Client: The target is the bacillithiol system redox-active protein YtxJ from Bacteroidota: MERLKNVRRTLMLSFLRNTDKPGQSTSAIPFEHPQSFEDLAGYLHLTGPVFIYKHSARCSVSLFAMKRLMLLDTAQNETWVYIDVVAQRPLSLALAEELNILHESPQLILLSEGNVLAHGSHHQVTETTVENWRKEFGFTQNKTDV

The starting minibinder is: NEEELYRFYSAVSRAVERFLESEEESAADDFVRALYDIIARFQGDSPEDRLMREIVRRLAEFVRRNQ

Backbone model:
């Protein structure tokens, strides 16, 4: 009984990480996985854009959010942080308190230079939201300046 | 429309929860059938609606292949 539930959870995780989209190459967000609040705090003050993605393996809205985020092109000047709100609940709650942002999942938070620029939860966690934030705040993908 | 898309998300959510929490060995077959039924009832035709339907179709096929 418990073995079946573990197999099913593993299967769903495998689906989430599968980037088998018709007519497209595989693209993966290079998520950082902080293991402590001290590690996480190091990301909060970076000068480049920081996207913090909170995921719940138990939430089907997170399934759609993750699959939609996998449509994004990767960007070298961005930092992406992944937090599992179930497995890393103390870290997730500490972040919510630090930023004064209601704890939700799925949730996406955009920071730059220690300031929260935007956040969105549930159905707002989409590739379109990220693309709109990149444009709104002037973040460019794969840009090289002299 | 917005109300239909909400119903679609809700139906998928309930199906996923049943699948993950079921103690029955038939749960994978039941899940696949539920997902196909949800797809068949969903009549949205926007680009977003088509993307959502395709994600669910692929999930059903993924589960079926890995039974």
């Amino acid at each position: 009984m418990e073995r079946l539930k573990n197999v099913r959870r593993t299967l769903m995780l495998s689906f989430l990480r599968n980037t088998d989209k018709p007519g497209q190459s595989t693209s993966a967000i290079p998520f950082e996985h902080p293991q402590s609040f001290e590690d996480l705090a190091g990301y909060l003050h970076l000068t480049g854009p920081v996207f913090i993605y909170k995921h719940s393996a138990r939430c089907s809205v997170s399934l759609f959010a993750m699959k939609r985020l996998m449509l994004l092109d990767t960007a070298q000047n961005e930092t992406w942080v992944y937090i599992d709100v179930v497995a890393q609940r103390p870290l997730s709650l500490a972040l919510a308190e630090e930023l004064n942002i209601l704890h939700e999942s799925p949730q996406l938070i955009l920071l730059s230079e220690g300031n929260v620029l935007a956040h969105g939860s549930h159905h707002q966690v989409t590739e379109t939201t990220v693309e709109n934030w990149r444009k709104e705040f002037g973040f460019t993908q794969n840009k090289t300046d002299v | 429309n917005e109300e239909e898309l909400y119903r679609f998300y809700s139906a998928v959510s309930r199906a996923v929860e049943r699948f993950l929490e079921s103690e029955e060995e038939s749960a994978a077959d039941d899940f696949v059938r539920a997902l196909y039924d949800i797809i068949a009832r969903f009549q949205g035709d926007s680009p977003e609606d088509r993307l959502m339907r395709e994600i669910v179709r692929r999930l059903a096929e993924f589960v079926r292949r890995n039974q």

All structures and changes in binding here are computed predictions, with no measurement to confirm them.

Assuming the V16F+I55F+F62Y variant of the binder were built, would it beat the starting design?

Consultant: Probably not; it is predicted to fall short. In the binder, V16 on helix 1 grazes the target's M12. On helix 3, I55 rests on target F64 and K67, and F62 on target L11, S14 and F15. The variant has no reliable placement, so no single swap can be blamed. The starting design remains the template, the best so far, on which each trial builds.

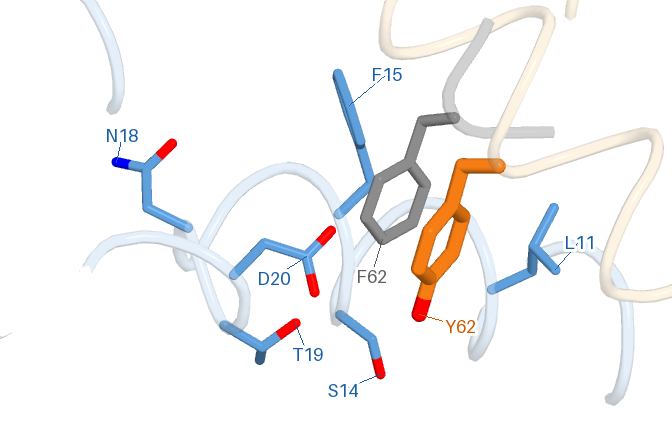
F62Y is shown near target L11, S14, F15 and N18, with the old side chain gray, the new one orange and target residues blue. In every panel, a dashed line is a polar contact in that particular model; the text counts only contacts that most of the models share.

Client: Quick sanity check on Y9S+L59E: gain, loss, or wash?

Consultant: A large predicted loss. Y9 on helix 1 lies against target F64 and H123, and L59 on helix 3 against target M12 and F15. The new contacts are uncertain, but removing a ring and putting a charge on a greasy patch could both be costly.

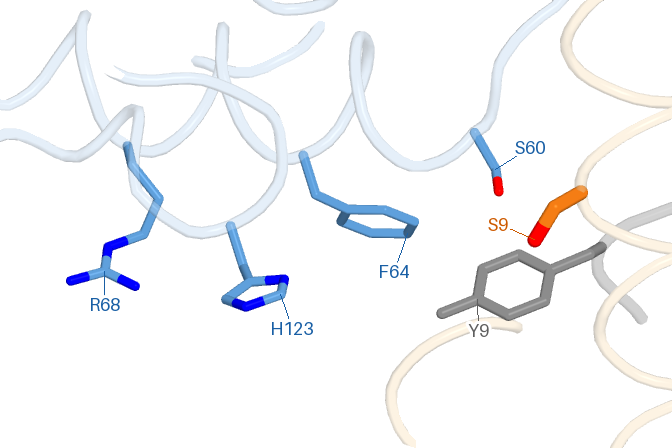
Y9S is shown with target S60, F64, R68 and H123.

Client: Rate E48Y as a modification to binding.

Consultant: Harmful, the prediction says. E48 on helix 3 forms a salt bridge with target R68. Neutral tyrosine cannot keep that charge pairing, which may explain the loss, though its own position is unclear.

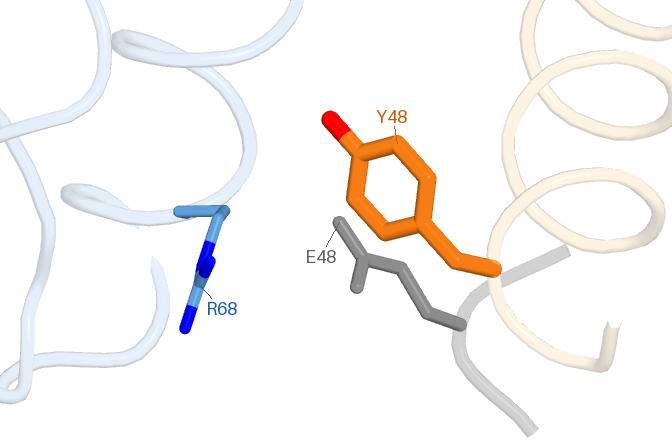
E48Y is shown beside target R68.

Client: If Y9L+V12W+V63E were the only difference from the template, would binding remain the same?

Consultant: No, it is predicted to drop sharply. Y9 and V12 on helix 1 both contact target F64, while V63 on helix 3 meets target L11. No dependable arrangement emerges. Tryptophan might crowd F64, and glutamate suits a leucine partner poorly, but the swaps cannot be separated.

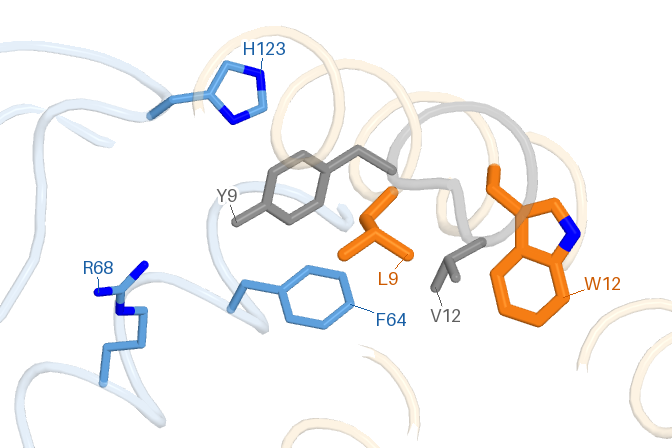
Y9L+V12W is overlaid on the template's pose near target F64, R68 and H123.

Client: How does E21Y+F62Y alter the way the binder recognises the target?

Consultant: Predicted recognition worsens. E21 on helix 1 gives up the charge that pairs with target K5, and the ring at 62 acquires a hydroxyl near target S14. Without a trustworthy pose, this trial cannot say which matters.

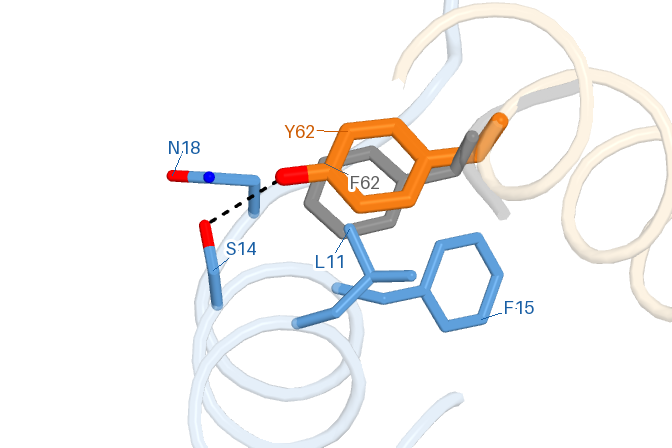
F62Y is shown among target L11, S14, F15 and N18.

Client: Give a verdict on S13N: tighter, looser, or same binding?

Consultant: About the same, as modelled. S13 on helix 1 hydrogen-bonds to target S60, whereas asparagine only brushes it. That particular bond seems to contribute little. The template keeps serine.

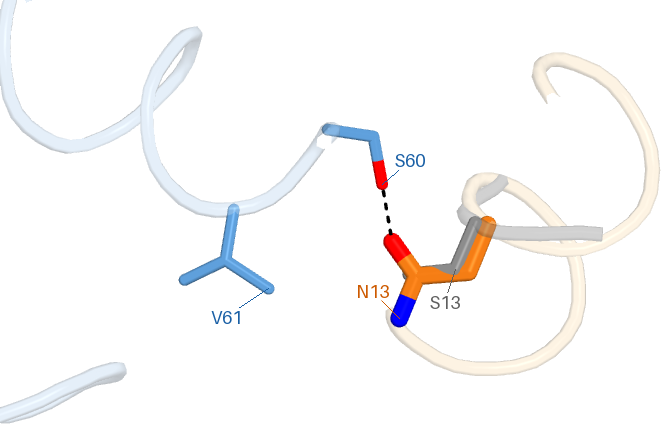
S13N is shown beside target S60 and V61.

Client: If V12L+S22Q+M52E were built, would it outdo the template?

Consultant: Probably not; weaker binding is expected. V12 touches target F64, the loop residue S22 has a backbone hydrogen bond with target R8, and M52 on helix 3 lies against target F64 and R68. Glutamate could in principle pair with that arginine, but the variant's placement is uncertain and the cause stays open.

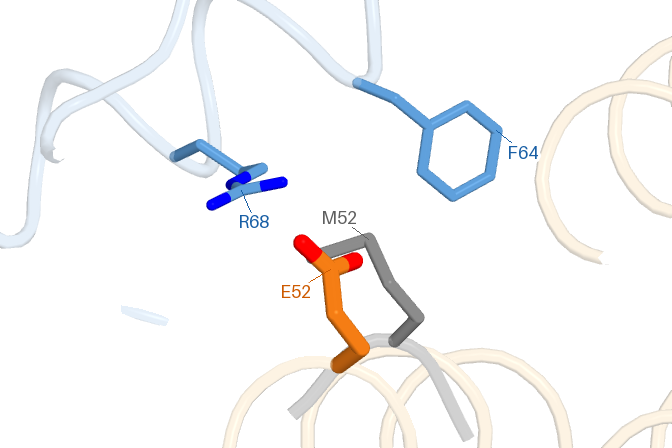
M52E is shown with target F64 and R68.

Client: Is S13D+L20F+L59F a gain, a loss, or a wash?

Consultant: A predicted loss. S13 bonds to target S60, L20 on helix 1 leans on target R8 and R9, and L59 covers target M12 and F15. The added charge or either larger side chain could be responsible; there are no reliable new contacts to decide it.

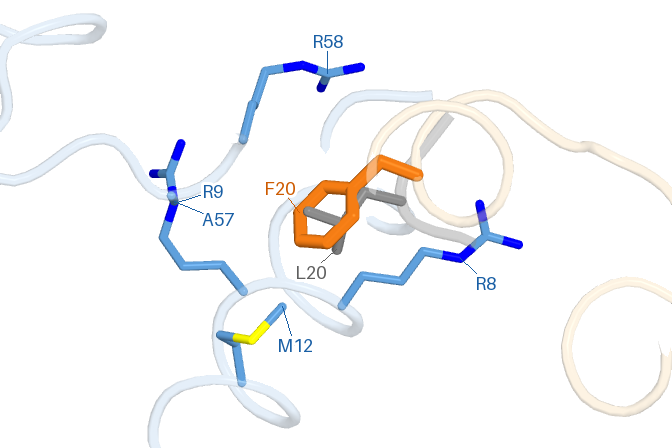
L20F is shown among target R8, R9, M12, A57 and R58.

Client: How would you rate V12Y+M52W?

Consultant: Most likely harmful, by prediction. Both original residues sit against target F64, so two bulky rings may overfill the space around it. That is an inference, since the variant cannot be placed securely.

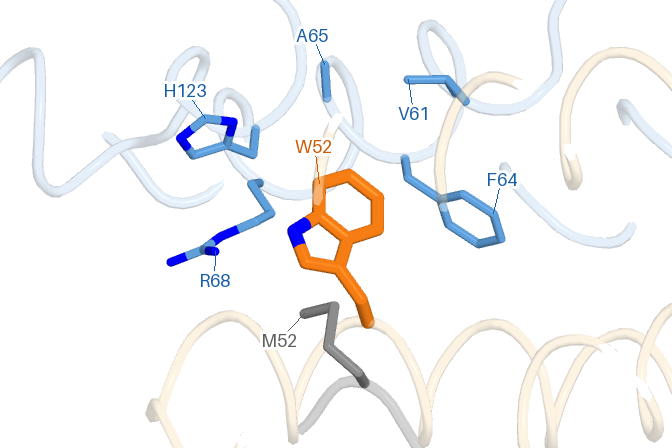
M52W is shown near target V61, F64, A65, R68 and H123.

Client: With L20W as the only difference, would binding stay the same?

Consultant: No, it is expected to decrease. Leucine fits against target R8 and R9, while the tryptophan variant finds no convincing pose. Its double ring may be too large or awkwardly shaped here.

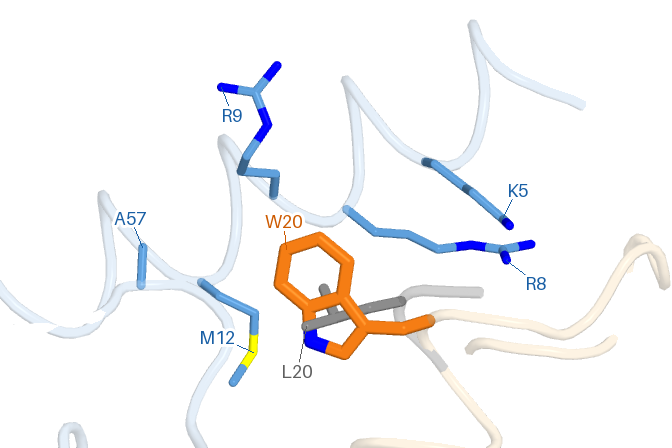
L20W is shown with target K5, R8, R9, M12 and A57.

Client: What does E21D do to recognition?

Consultant: Modelled recognition improves. Glutamate forms a salt bridge with target K5; aspartate instead has a backbone hydrogen bond with K5 and a salt bridge with target R58. Binder Y9 also picks up target V61. The shorter acid apparently links two separate stretches of the target. E21D enters the template.

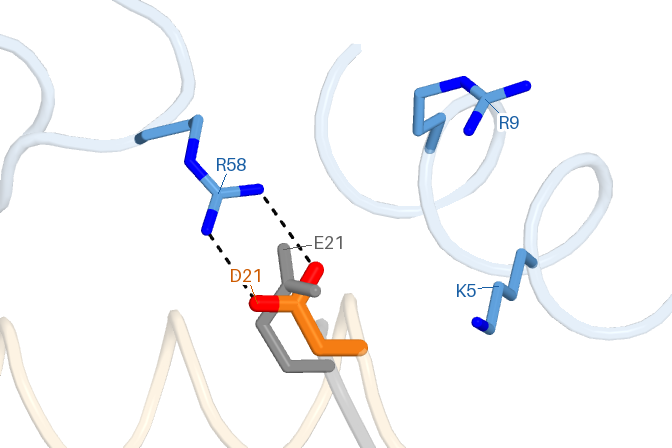
E21D is shown with target K5, R9 and R58.

Client: Your verdict on V16F+L20F: tighter, looser, or the same?

Consultant: Tighter, as computed. V16 reaches only target M12, but F16 also meets C59, S60 and L63. F20 keeps leucine's contacts with target R8 and R9, adding M12, R58 and a backbone hydrogen bond with R8. The rings plausibly fill spare room, outweighing the contacts that binder Y9 loses with target S60 and V61, and binder V12 with S60.

Each swap appears earlier in a losing combination, so context seems to matter, and neither earns the credit alone. Both join the template.

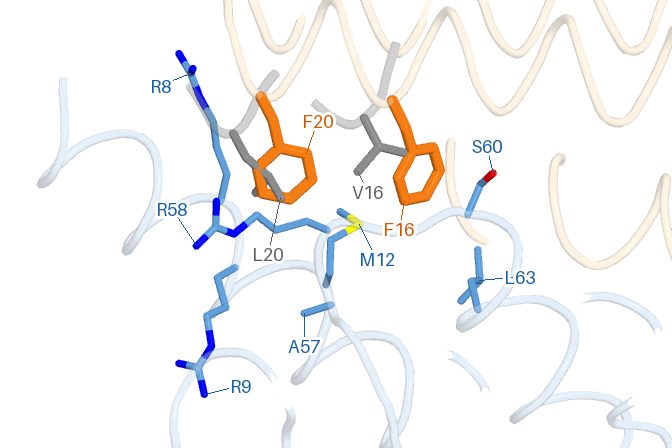
V16F+L20F is shown among target R8, R9, M12, R58, S60 and L63.

Client: Would F62Y, built on its own, beat this template?

Consultant: Probably not; they are predicted to be about even. Tyrosine keeps phenylalanine's packing against target L11, S14, F15 and N18 and adds a hydrogen bond to S14. That bond may merely repay the cost of taking the hydroxyl out of water. F62 stays.

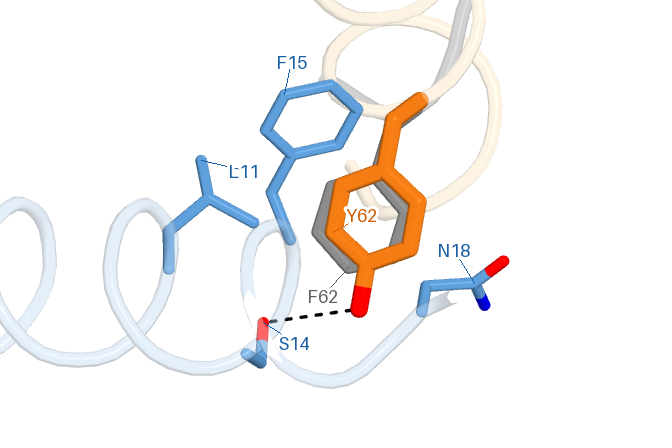
F62Y is shown against target L11, S14, F15 and N18.

Client: Quick check on V56Y: gain, loss, or wash?

Consultant: A heavy loss in predicted binding. V56 on helix 3 sits against target F64, and with tyrosine the binder has no well-defined placement. The spot probably has room only for a compact side chain.

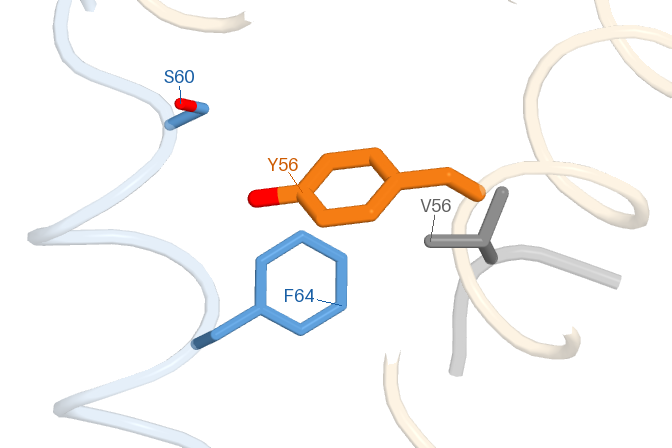
V56Y is shown beside target S60 and F64.

Client: Rate L51E for its effect on binding.

Consultant: Very harmful, according to the prediction. L51 on helix 3 only skims target R68 and L71, and the variant's pose is unresolved. Such light contacts do not explain so large a drop.

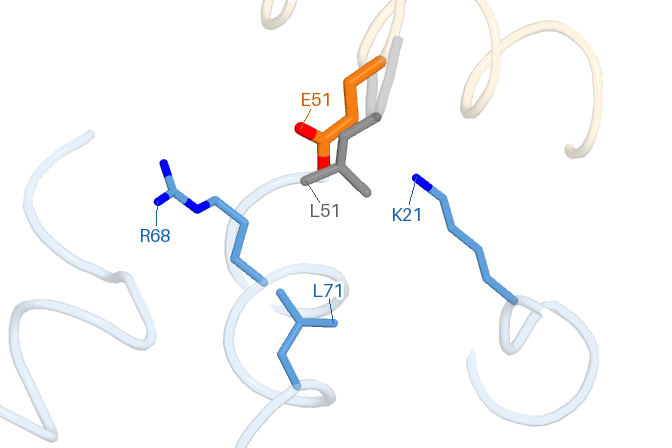
L51E is shown with target K21, R68 and L71.

Client: If only M52D changed, would binding hold steady?

Consultant: Yes, it is expected to stay about the same. Methionine rests on target F64 and R68; aspartate still touches F64 and forms a salt bridge with R68. Binder F19 also gains contact with target M12. Charge pairing may compensate for the smaller greasy surface. The template is unchanged.

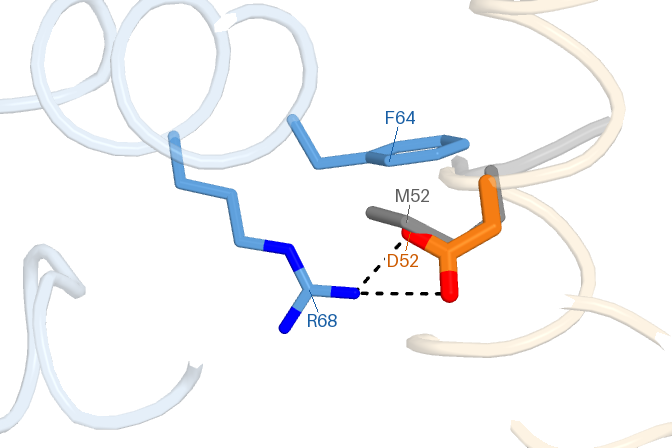
M52D is shown beside target F64 and R68.

Client: How does L51E+M52D+I55F alter recognition?

Consultant: Predicted recognition improves. F55 keeps isoleucine's contacts with target L63, F64 and K67 and reaches F15 as well. D52 stays on target F64 but pairs with K67, where methionine touched R68. Position 51 shifts from skimming target R68 and L71 to skimming K67. Elsewhere, binder F20 gains target A57, and D21's salt bridge with target R58 reappears.

Alone, L51E is very harmful and M52D neutral, so the new ring is a tempting explanation. But I55F is never tried alone, and the swaps may depend on one another. All three enter the template.

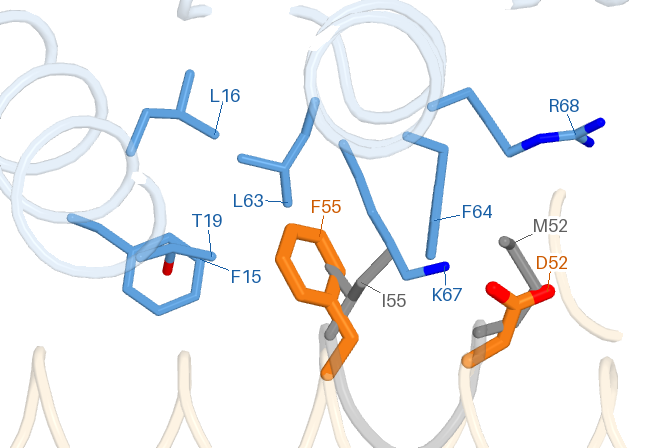
M52D+I55F is shown among target F15, L63, F64, K67 and R68.

Client: Give a verdict on the binder swaps F55M+R58K: tighter, looser, or the same?

Consultant: Far looser, as modelled. M55 retains the ring's partners and even adds target T19. Binder R58 on helix 3 lies against target F15, whereas lysine makes no lasting contact. The flat faces of phenylalanine and arginine may cover F15 better than flexible chains do, though either swap could dominate.

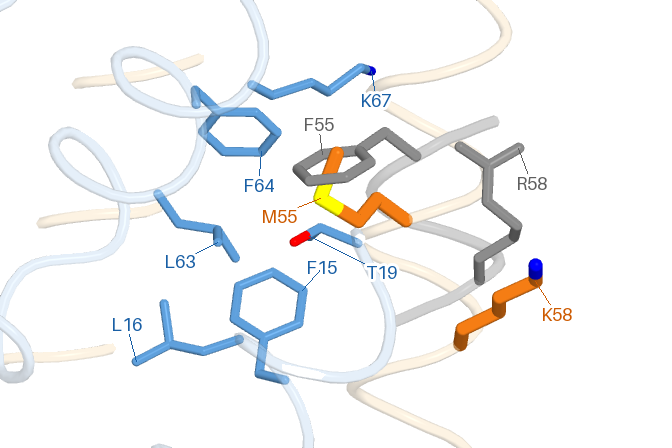
Binder F55M+R58K is shown with target F15, T19, L63, F64 and K67.

Client: Assuming a binder with S13R+F16I+R58N were built, would it beat the template?

Consultant: Probably not; it is predicted to fall far short. In the template, S13 has a backbone hydrogen bond with target S60, F16 nestles among target M12, C59, S60 and L63, and binder R58 meets target F15. The variant has no credible pose. Crowding at 13 and lost packing at 16 or 58 are all possible causes.

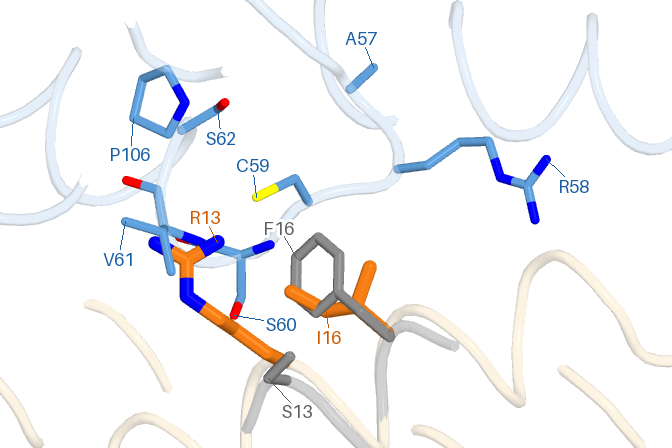
S13R+F16I is overlaid on the template's pose near target A57, R58, C59, S60 and V61.

Client: Which design comes out best overall?

Consultant: The one carrying V16F+L20F+E21D+L51E+M52D+I55F, with a confidently modelled interface and far better predicted binding than the start: NEEELYRFYSAVSRAFERFFDSEEESAADDFVRALYDIIARFQGDSPEDREDREFVRRLAEFVRRNQ

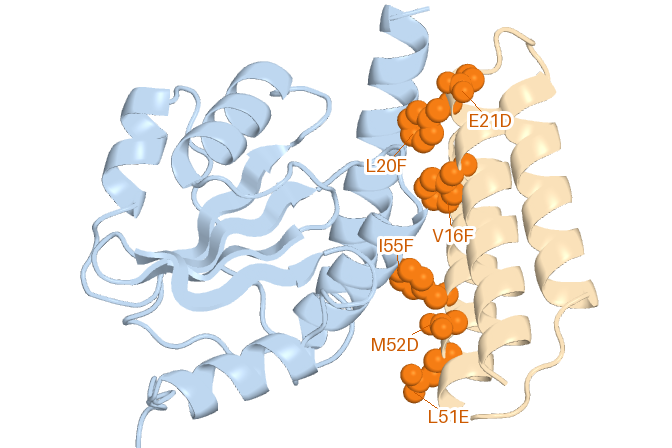
The whole final complex is shown with the target pale blue, the binder pale orange and side chains that differ from the start as orange spheres.

Client: So what does this target want from a binder?

Consultant: The predictions favor a hydrophobic face on helices 1 and 3, edged with acids. Phenylalanines at binder 16, 20 and 55 cover the surface around target M12, F15, L63 and F64, along with the neighbouring arginines. Binder L59, V63 and an aromatic ring at 62, either phenylalanine or tyrosine, extend that cover along target L11 to F15.

Aspartate is favored at binder 21, pairing with target R58, and tolerated at 52, pairing with target K67. Binder F19 and S22 hold target R8 through backbone hydrogen bonds, and position 13 accepts a small polar residue. Binder Y9 and R58 look worth keeping, although they are only changed alongside other swaps.

The predictions disfavor tryptophan at 20 and tyrosine at 48 or 56. Combined swaps also caution against enlarging 12, putting acids at 59 or 63, and removing the rings at 16 or 55. Glutamate at 51 is best avoided on its own, since it fares well only together with D52 and F55.